The binder covers a patch of a blue light sensor protein from Methylotenera where a helix runs beside a strand. Hydrophobic side chains fill much of this surface, with polar and charged ones alongside. No experimental measurements are used here: both structures and binding effects are computed predictions.

Target sequence: MIRLLYSSQATQNITEQDIAEILEKSQKNNQEVGITGVLLYGGHLFMQVLEGPEQAVLKKYIAICEDERNSLNKIIYISYADKRMFGDWSMATIQCDQIAFQRIFDLNSRATETIAPESFRETMRDFLRRLNSAKKDH

Starting nanobody, numbered sequentially along its chain: QVQLQESGGGLVQAGGSLRLSCAASGSGSRIKLMGWYRQAPGKQREFVAISLLAINLYAGSVKGRFTISRDNAKNTVYLQMNSLEPEDTAVYYCNVFYRKKDYWGQGTQVTVSA

Predicted starting complex, target first:
């Protein structure tokens, strides 16, 4: 299977209702095809991790790129994976502080090439820490 | 709407090479996701290689031996198969994913003799 990290930008202001609708549909569809991961957003900026079978993940990414609510889609990193990092989530969603997330987004999305493997691992650890913190606040 | 024309299959001795081609027509825009799958007799169709933009992914069994490439101007995907083994014997299918729909070629037979 593979793990894919991409960034994108919303073409309109996205509401909490829009996020809820995306999450509900994504969780059902993702479970059917074995996709797990996390969506982070702040302001108009998105970063998402998709884990799963190669065909399913790539088809999902193409569908996201074809969605009119997204623009400037960019693959930040892709790798083979033997184990899931986000296996407990068909698709978790984390709202981030807009200013702090802009910095994370810029560091990962400015390069014309994919990021280094070490930077990817650090980003994945950060995302996992954010997920575990969100669980506690429930 | 999308039509696929496969070519390049055949019979080859173990250790040999073949190059498969699949030309796609009938799309209104560039096809981003193209790939190759195979089905041996009595088995399910399995993933071989996929090309998305500049990213190429391979099944573990063919990594290092097979190379996927594409010509975007012709909407054509290629599979260069080197160091062929008898277990590579299968019908090879071109796949295109376009506007949320899968399109499949008719398949081309690859037979690798010992």
């Amino acid at each position: 299977m593979i793990r894919l990290l991409y960034s994108s930008q919303a073409t309109q202001n996205i509401t909490e209702q829009d996020i809820a609708e995306i999450l509900e549909k994504s969780q059902k569809n993702n479970q059917e095809v074995g996709i797990t991961g996390v969506l982070l957003y702040g302001g108009h900026l998105f970063m998402q991790v998709l884990e799963g079978p190669e065909q399913a993940v790539l088809k999902k990414y193409i569908a996201i790129c074809e969605d009119e609510r997204n623009s400037l889609n960019k693959i930040i990193y892709i790798s083979y994976a033997d184990k899931r990092m986000f296996g407990d989530w068909s698709m978790a969603t984390i709202q981030c502080d807009q200013i702090a997330f802009q910095r994370i987004f810029d560091l990962n999305s400015r390069a014309t090439e994919t990021i280094a493997p070490e930077s990817f691992r650090e980003t994945m650890r950060d995302f996992l820490r954010r997920l575990n913190s969100a669980k506690k606040d429930h | 709407q999308v039509q696929l024309q496969e070519s390049g299959g055949g019979l080859v001795q173990a250790g040999g090479s073949l190059r498969l081609s699949c030309a796609a027509s009938g799309s209104g825009s560039r096809i981003k996701l193209m790939g190759w799958y195979r089905q041996a007799p009595g088995k399910q169709r399995e993933f071989v290689a996929i090309s998305l933009l500049a990213i190429n992914l391979y099944a573990g069994s063919v990594k290092g031996r097979f190379t996927i490439s594409r010509d975007n101007a012709k909407n054509t995907v290629y599979l260069q198969m080197n160091s062929l083994e008898p277990e590579d014997t299968a019908v090879y299918y071109c796949n295109v994913f376009y506007r949320k729909k899968d399109y499949w070629g008719q398949g081309t037979q690859v037979t690798v003799s010992a």

At the start, the binder's Leu33, Ile50, Leu52 and Phe97 cover the target helix around Leu58 and Ile62, while its Ile55, Leu57 and Tyr58 meet the strand. Each mutant is made from and compared with the reference, the best design so far.

## Asp102 to Arg

Is binding preserved when Asp102 becomes Arg? No, predicted binding is reduced. In CDR3, Asp102 forms a salt bridge with target Lys59. Arginine reverses the charge, probably turning attraction into repulsion, and the mutant has no reliable pose.

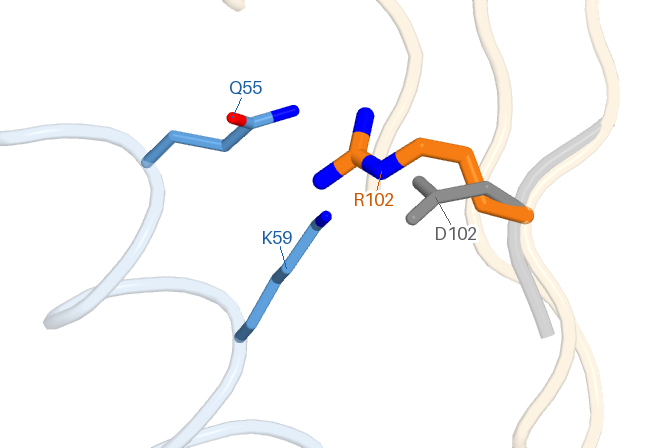
Asp102 (gray) to Arg (orange), laid onto the reference pose, with target Gln55 and Lys59 in blue. Here and below, any dashes link polar atoms that lie close in one sampled model; some don't hold up in repeat predictions, and the text doesn't count them.

## Leu57 to Ser

Would Leu57 to Ser leave binding unaffected? No, binding is expected to drop. This CDR2 leucine rests against target Ile2, Ile78 and Tyr80. The mutant's placement is uncertain, but small, polar serine seems a poor cover for that hydrophobic patch.

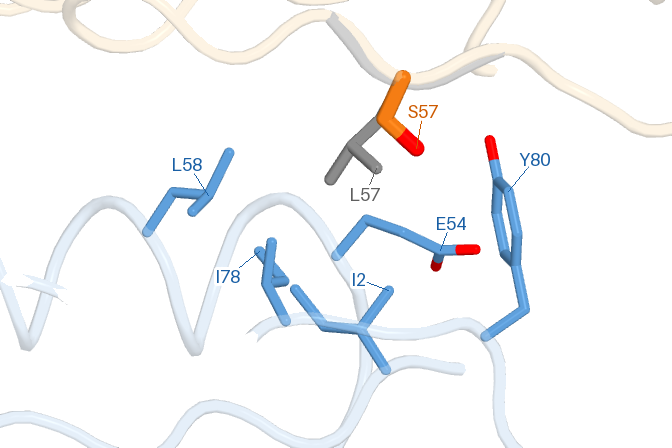
Leu57 to Ser on the reference pose, with target Ile2, Glu54, Leu58, Ile78 and Tyr80.

## Lys32 to Ile, Ile50 to Asn

Is Lys32 to Ile with Ile50 to Asn beneficial, detrimental or neutral? Detrimental, by prediction. Lys32 in CDR1 has no lasting contact, whereas Ile50 in CDR2 lies against target Gln55 and Leu58. Polar asparagine may spoil that packing, though the replacements are not separated and no clear pose emerges.

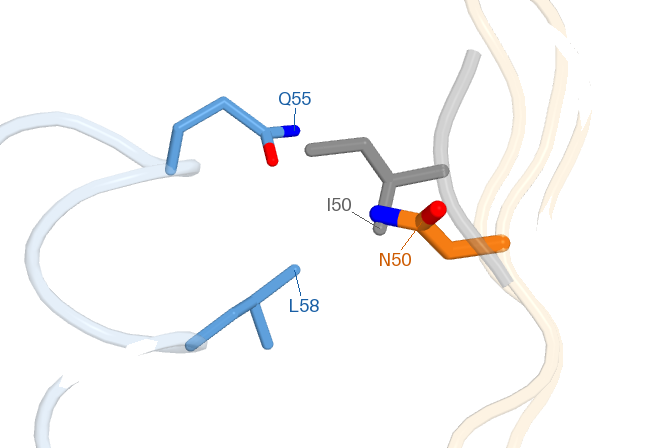
Ile50 to Asn, with target Gln55 and Leu58.

## Asp102 to Met

Is it true that Asp102 to Met impairs recognition? Yes, modelled recognition suffers. Uncharged methionine cannot keep the salt bridge to target Lys59, and the mutant cannot be placed with confidence. Simply losing the negative charge appears to be costly.

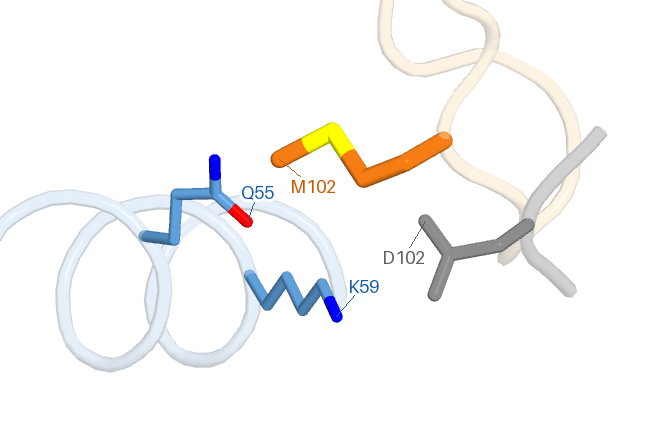
Asp102 to Met, with target Gln55 and Lys59.

## Tyr58 to Val, Asp102 to Gln

Is Tyr58 to Val with Asp102 to Gln an upgrade? No, a predicted downgrade, with an unresolved pose. Tyr58 in CDR2 makes a backbone hydrogen bond to target Tyr80, which valine could in principle keep. Glutamine lacks the charge to pair with target Lys59, a plausible cause, although valine may contribute.

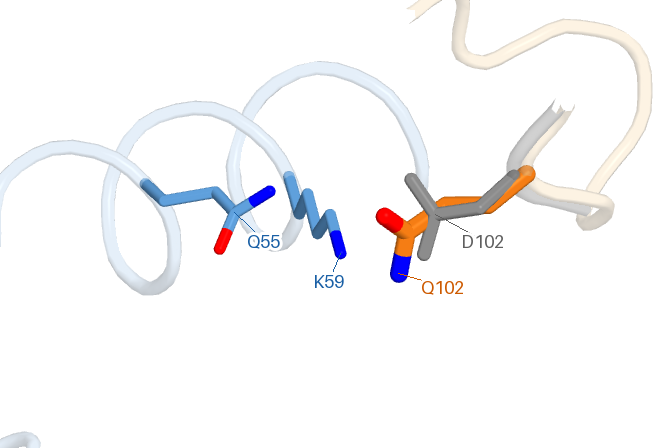
Asp102 to Gln on the reference pose, with target Gln55 and Lys59.

## Arg30 to Thr

Does Arg30 to Thr enhance affinity over the reference? Yes, computed affinity is enhanced. Neither residue at this CDR1 position touches the target consistently, so contacts do not explain the gain. Thr30 is carried forward in the new reference.

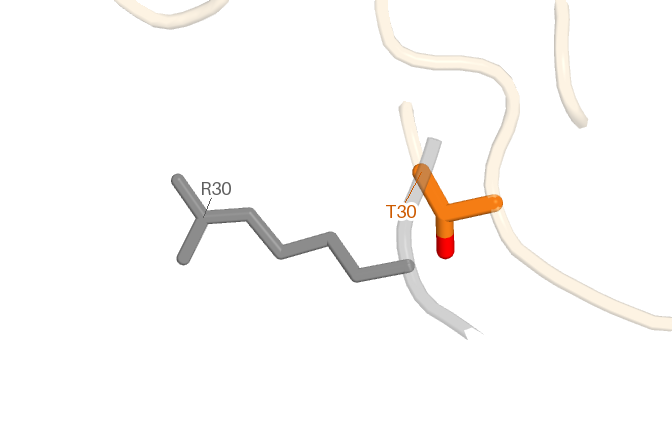
Arg30 to Thr, with no target residue near enough to draw.

## Ile50 to His, Leu57 to Lys

Does binding hold up under Ile50 to His and Leu57 to Lys? No, predicted binding is greatly reduced. In this reference, Ile50 meets target Gln55 and Leu58, and Leu57 meets target Ile2, Leu58 and Tyr80. The mutant lacks a dependable pose. Both replacements would bring polar groups onto largely hydrophobic surface, so either could be responsible.

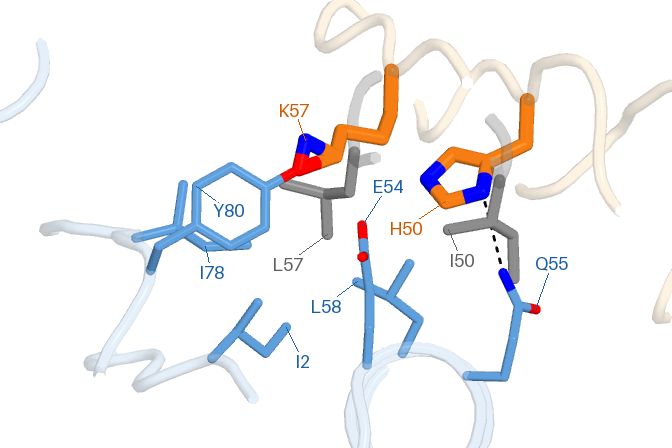
Leu57 to Lys and Ile50 to His, with target Ile2, Glu54, Gln55, Leu58, Ile78 and Tyr80.

## Leu57 to Tyr

Would binding be unaffected by Leu57 to Tyr? No, it is predicted to drop sharply. Leucine's packing against target Ile2, Leu58 and Tyr80 gives way to an uncertain arrangement. One possibility is that tyrosine's hydroxyl would be buried without a hydrogen-bonding partner.

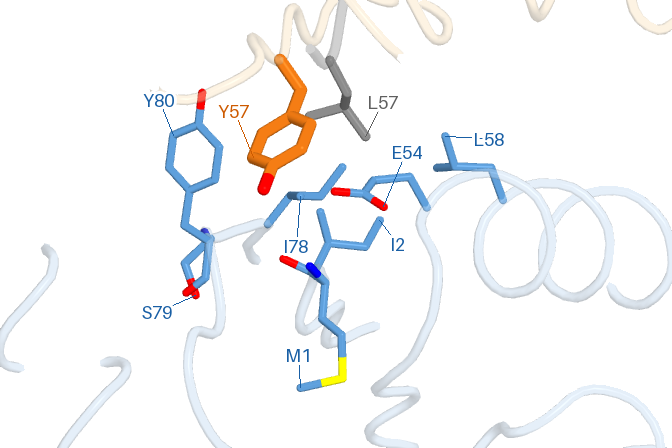
Leu57 to Tyr, with target Met1, Ile2, Glu54, Leu58, Ile78, Ser79 and Tyr80.

## Leu33 to Phe, Asn95 to Thr

Which word fits Leu33 to Phe with Asn95 to Thr: beneficial, detrimental or neutral? The computed effect is detrimental. Leu33 in CDR1 sits against target Leu58, Lys59 and Ile62, and in this reference Asn95 in CDR3 hydrogen-bonds to target Gln55. The ring may crowd the helix, or threonine may miss the bond; the mutant's contacts are too uncertain to say.

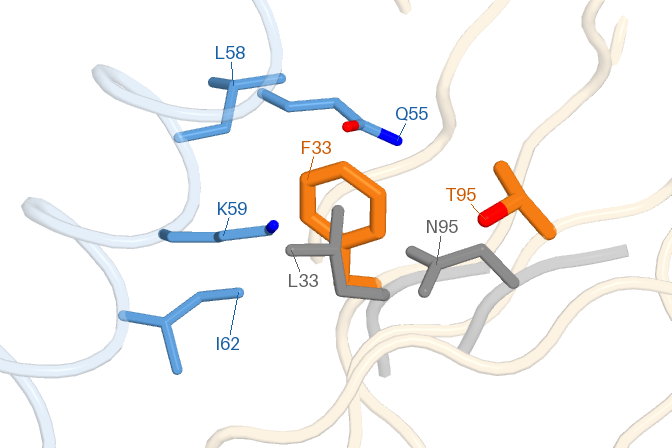
Leu33 to Phe and Asn95 to Thr, with target Gln55, Leu58, Lys59 and Ile62.

## Leu57 to Phe

Would Leu57 to Phe impair recognition? No, predicted recognition improves greatly. Phenylalanine keeps leucine's contacts with target Ile2, Leu58 and Tyr80 and also reaches Glu54, Ile78 and Ser79. Elsewhere, binder Lys32 settles against target Ile62, and binder Asn95 loses its bond to target Gln55.

A flat, nonpolar ring seems to cover this patch more fully. Tyrosine differs only by its hydroxyl, which points to that group as the earlier problem. Phe57 joins Thr30 in the reference.

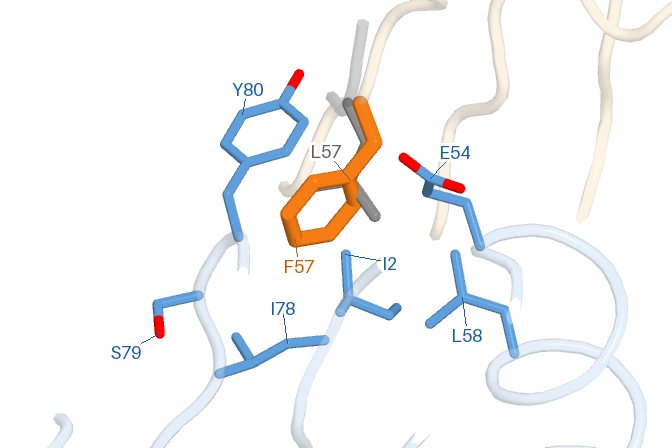
Leu57 to Phe, with target Ile2, Glu54, Leu58, Ile78, Ser79 and Tyr80.

## Leu33 to Asp, Ile55 to Phe

Is Leu33 to Asp with Ile55 to Phe an upgrade? No, a large modelled downgrade, without a trustworthy pose. Leu33 covers target Leu58, Lys59 and Ile62, while Ile55 in CDR2 now touches target Ile78. Burying aspartate's charge could be costly even beside a lysine, and the bulkier Phe55 may also fit poorly.

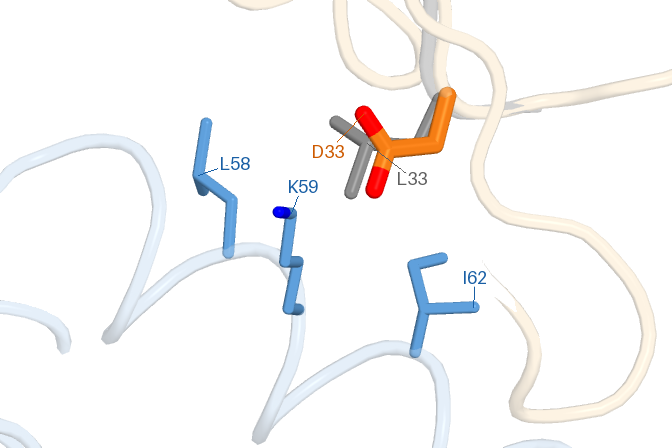
Leu33 to Asp on the reference pose, with target Leu58, Lys59 and Ile62.

## Ile50 to Phe, Phe97 to Asp

Do Ile50 to Phe and Phe97 to Asp together enhance affinity? No, predicted affinity is much diminished. Ile50 fits against target Gln55 and Leu58, and Phe97 in CDR3 lies over target Lys59 and Ile62. The new contacts are unclear, but crowding at 50, lost hydrophobic cover at 97, or both could account for the result.

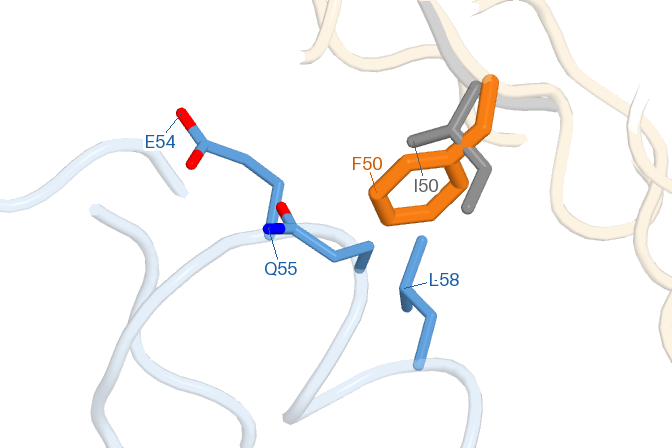
Ile50 to Phe on the reference pose, with target Glu54, Gln55 and Leu58.

## Phe57 to Trp, Tyr58 to His

Is binding preserved with Phe57 to Trp and Tyr58 to His? No, computed binding falls steeply, and the pose is in doubt. Tryptophan may be too large for the place Phe57 fills among target Ile2, Ile78 and Tyr80. Histidine might also unsettle the neighboring backbone bond to target Tyr80.

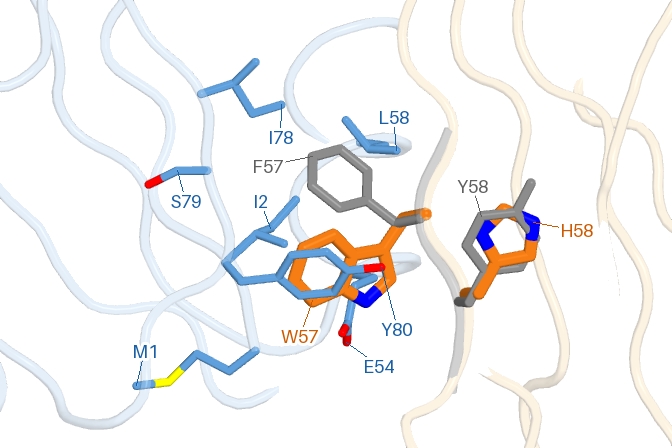
Phe57 to Trp and Tyr58 to His on the reference pose, with target Met1, Ile2, Glu54, Leu58, Ile78, Ser79 and Tyr80.

## Asn95 to Tyr

Is it true that Asn95 to Tyr leaves binding unaffected? No, a large drop is predicted. Here Asn95 only grazes target Lys59, whereas tyrosine presses on target Gln55. Binder Ile55 gains a contact with target Ile75, but binder Lys32, Leu33 and Ile50 lose theirs with target Ile62, Lys59 and Gln55, respectively. The large ring appears to lever its neighbors off the helix.

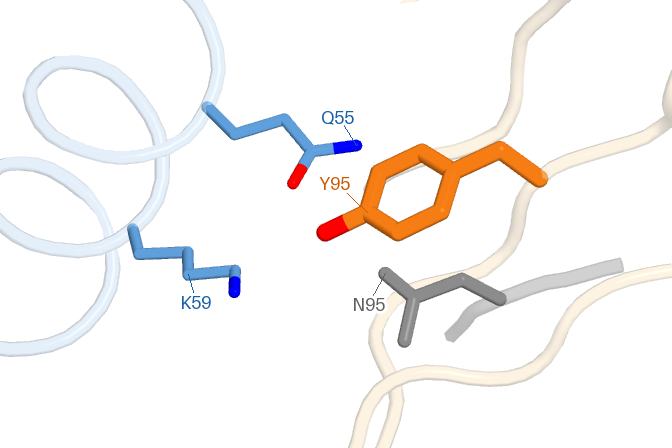
Asn95 to Tyr, with target Gln55 and Lys59.

## Ala54 to Ser

Is Ala54 to Ser beneficial, detrimental or neutral? About neutral, by prediction. Neither small side chain at this CDR2 position keeps a contact with the target, which probably explains the lack of effect. The reference retains Ala54.

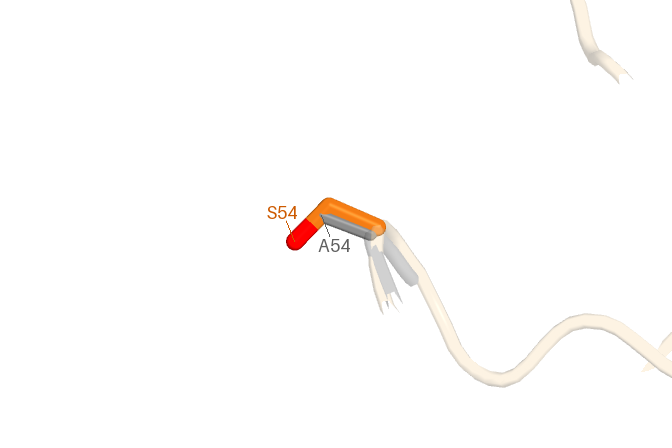
Ala54 to Ser, with no target residue near enough to draw.

## Leu52 to Tyr, Lys100 to Leu

Would Leu52 to Tyr with Lys100 to Leu impair recognition? No, recognition is expected to improve. In CDR2, Tyr52 keeps leucine's contacts with target Leu58 and Ile62 and adds Tyr61 and Ile75. In CDR3, Leu100 nestles against target Ala63 and Glu66, which lysine only brushes. Binder Asn95 regains its bond to target Gln55, while binder Lys32 leaves target Ile62 and binder Phe57 leaves target Leu58.

Broader packing probably helps, though neither replacement can take the credit alone. Both enter the reference.

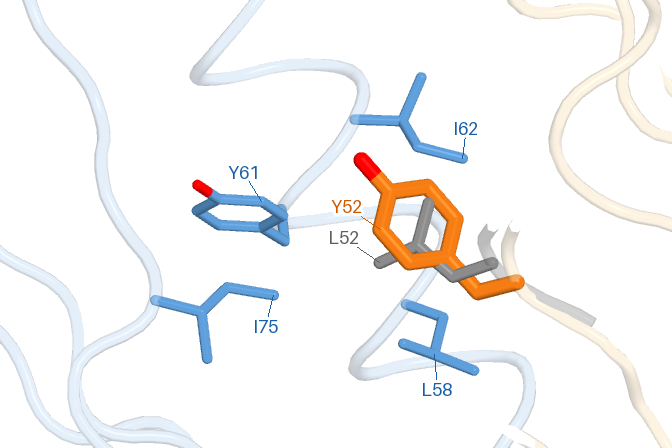
Leu52 to Tyr, with target Leu58, Tyr61, Ile62 and Ile75.

## Leu33 to Phe

Is Leu33 to Phe on its own an upgrade? No, a predicted downgrade. Like leucine, the ring contacts target Leu58, Lys59 and Ile62. Binder Ile50 gains target Glu54, and binder Phe57 trades target Ser79 for Leu58, but binder Tyr37 and Asn95 both lose their hydrogen bonds to target Gln55. The extra bulk seems to shift the interface at the expense of those bonds, and Leu33 stays.

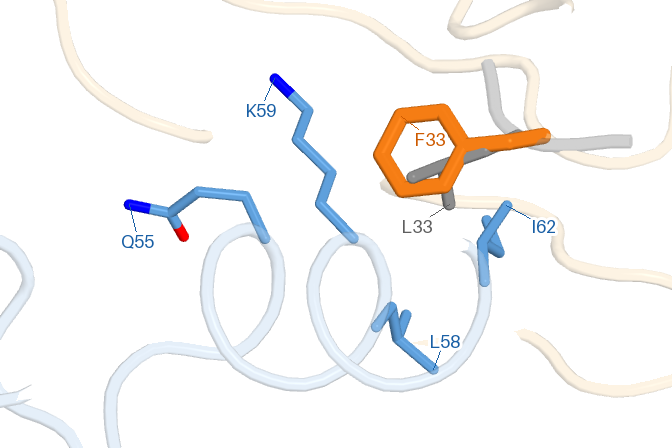
Leu33 to Phe, with target Gln55, Leu58, Lys59 and Ile62.

## What the target favors

The best design overall carries Arg30 to Thr, Leu52 to Tyr, Leu57 to Phe and Lys100 to Leu. It is predicted to bind far better than the start, and its interface is modelled with confidence.

Final sequence: QVQLQESGGGLVQAGGSLRLSCAASGSGSTIKLMGWYRQAPGKQREFVAISYLAINFYAGSVKGRFTISRDNAKNTVYLQMNSLEPEDTAVYYCNVFYRLKDYWGQGTQVTVSA

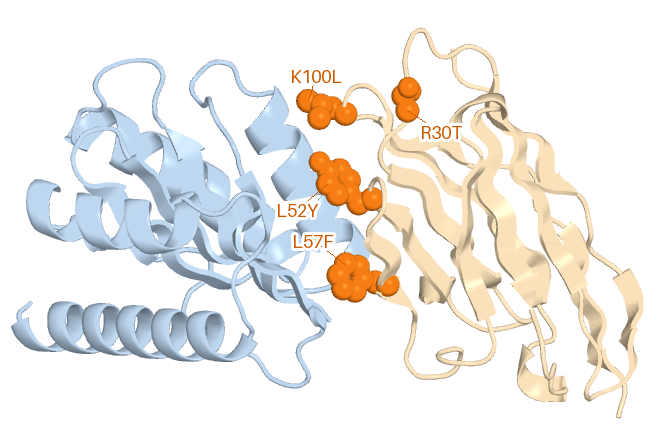
The final complex, with the target pale blue, the binder pale orange and side chains that differ from the start as orange spheres.

The predictions favor closely fitted hydrophobic cover. The clearest preference is for phenylalanine at binder position 57, against target Ile2, Ile78 and Tyr80. Around target Leu58 and Ile62, they favor keeping the binder's medium-sized Leu33 and Ile50 and aromatic Phe97. Binder Tyr52 and Leu100, taken together, extend the cover to target Ile75, Ala63 and Glu66.

The favored polar contacts pair binder Asp102 with target Lys59, binder Tyr37 and the compact Asn95 with target Gln55, and binder Tyr58, through a backbone bond, with target Tyr80.

The predictions argue against removing the negative charge at binder position 102, placing a ring at 33 or 95, or using serine or tyrosine at 57. Less certainly, because the evidence comes from paired replacements, they also discourage polar or charged side chains at 33, 50 and 97, larger ones at 50 and 55, and lysine or tryptophan at 57.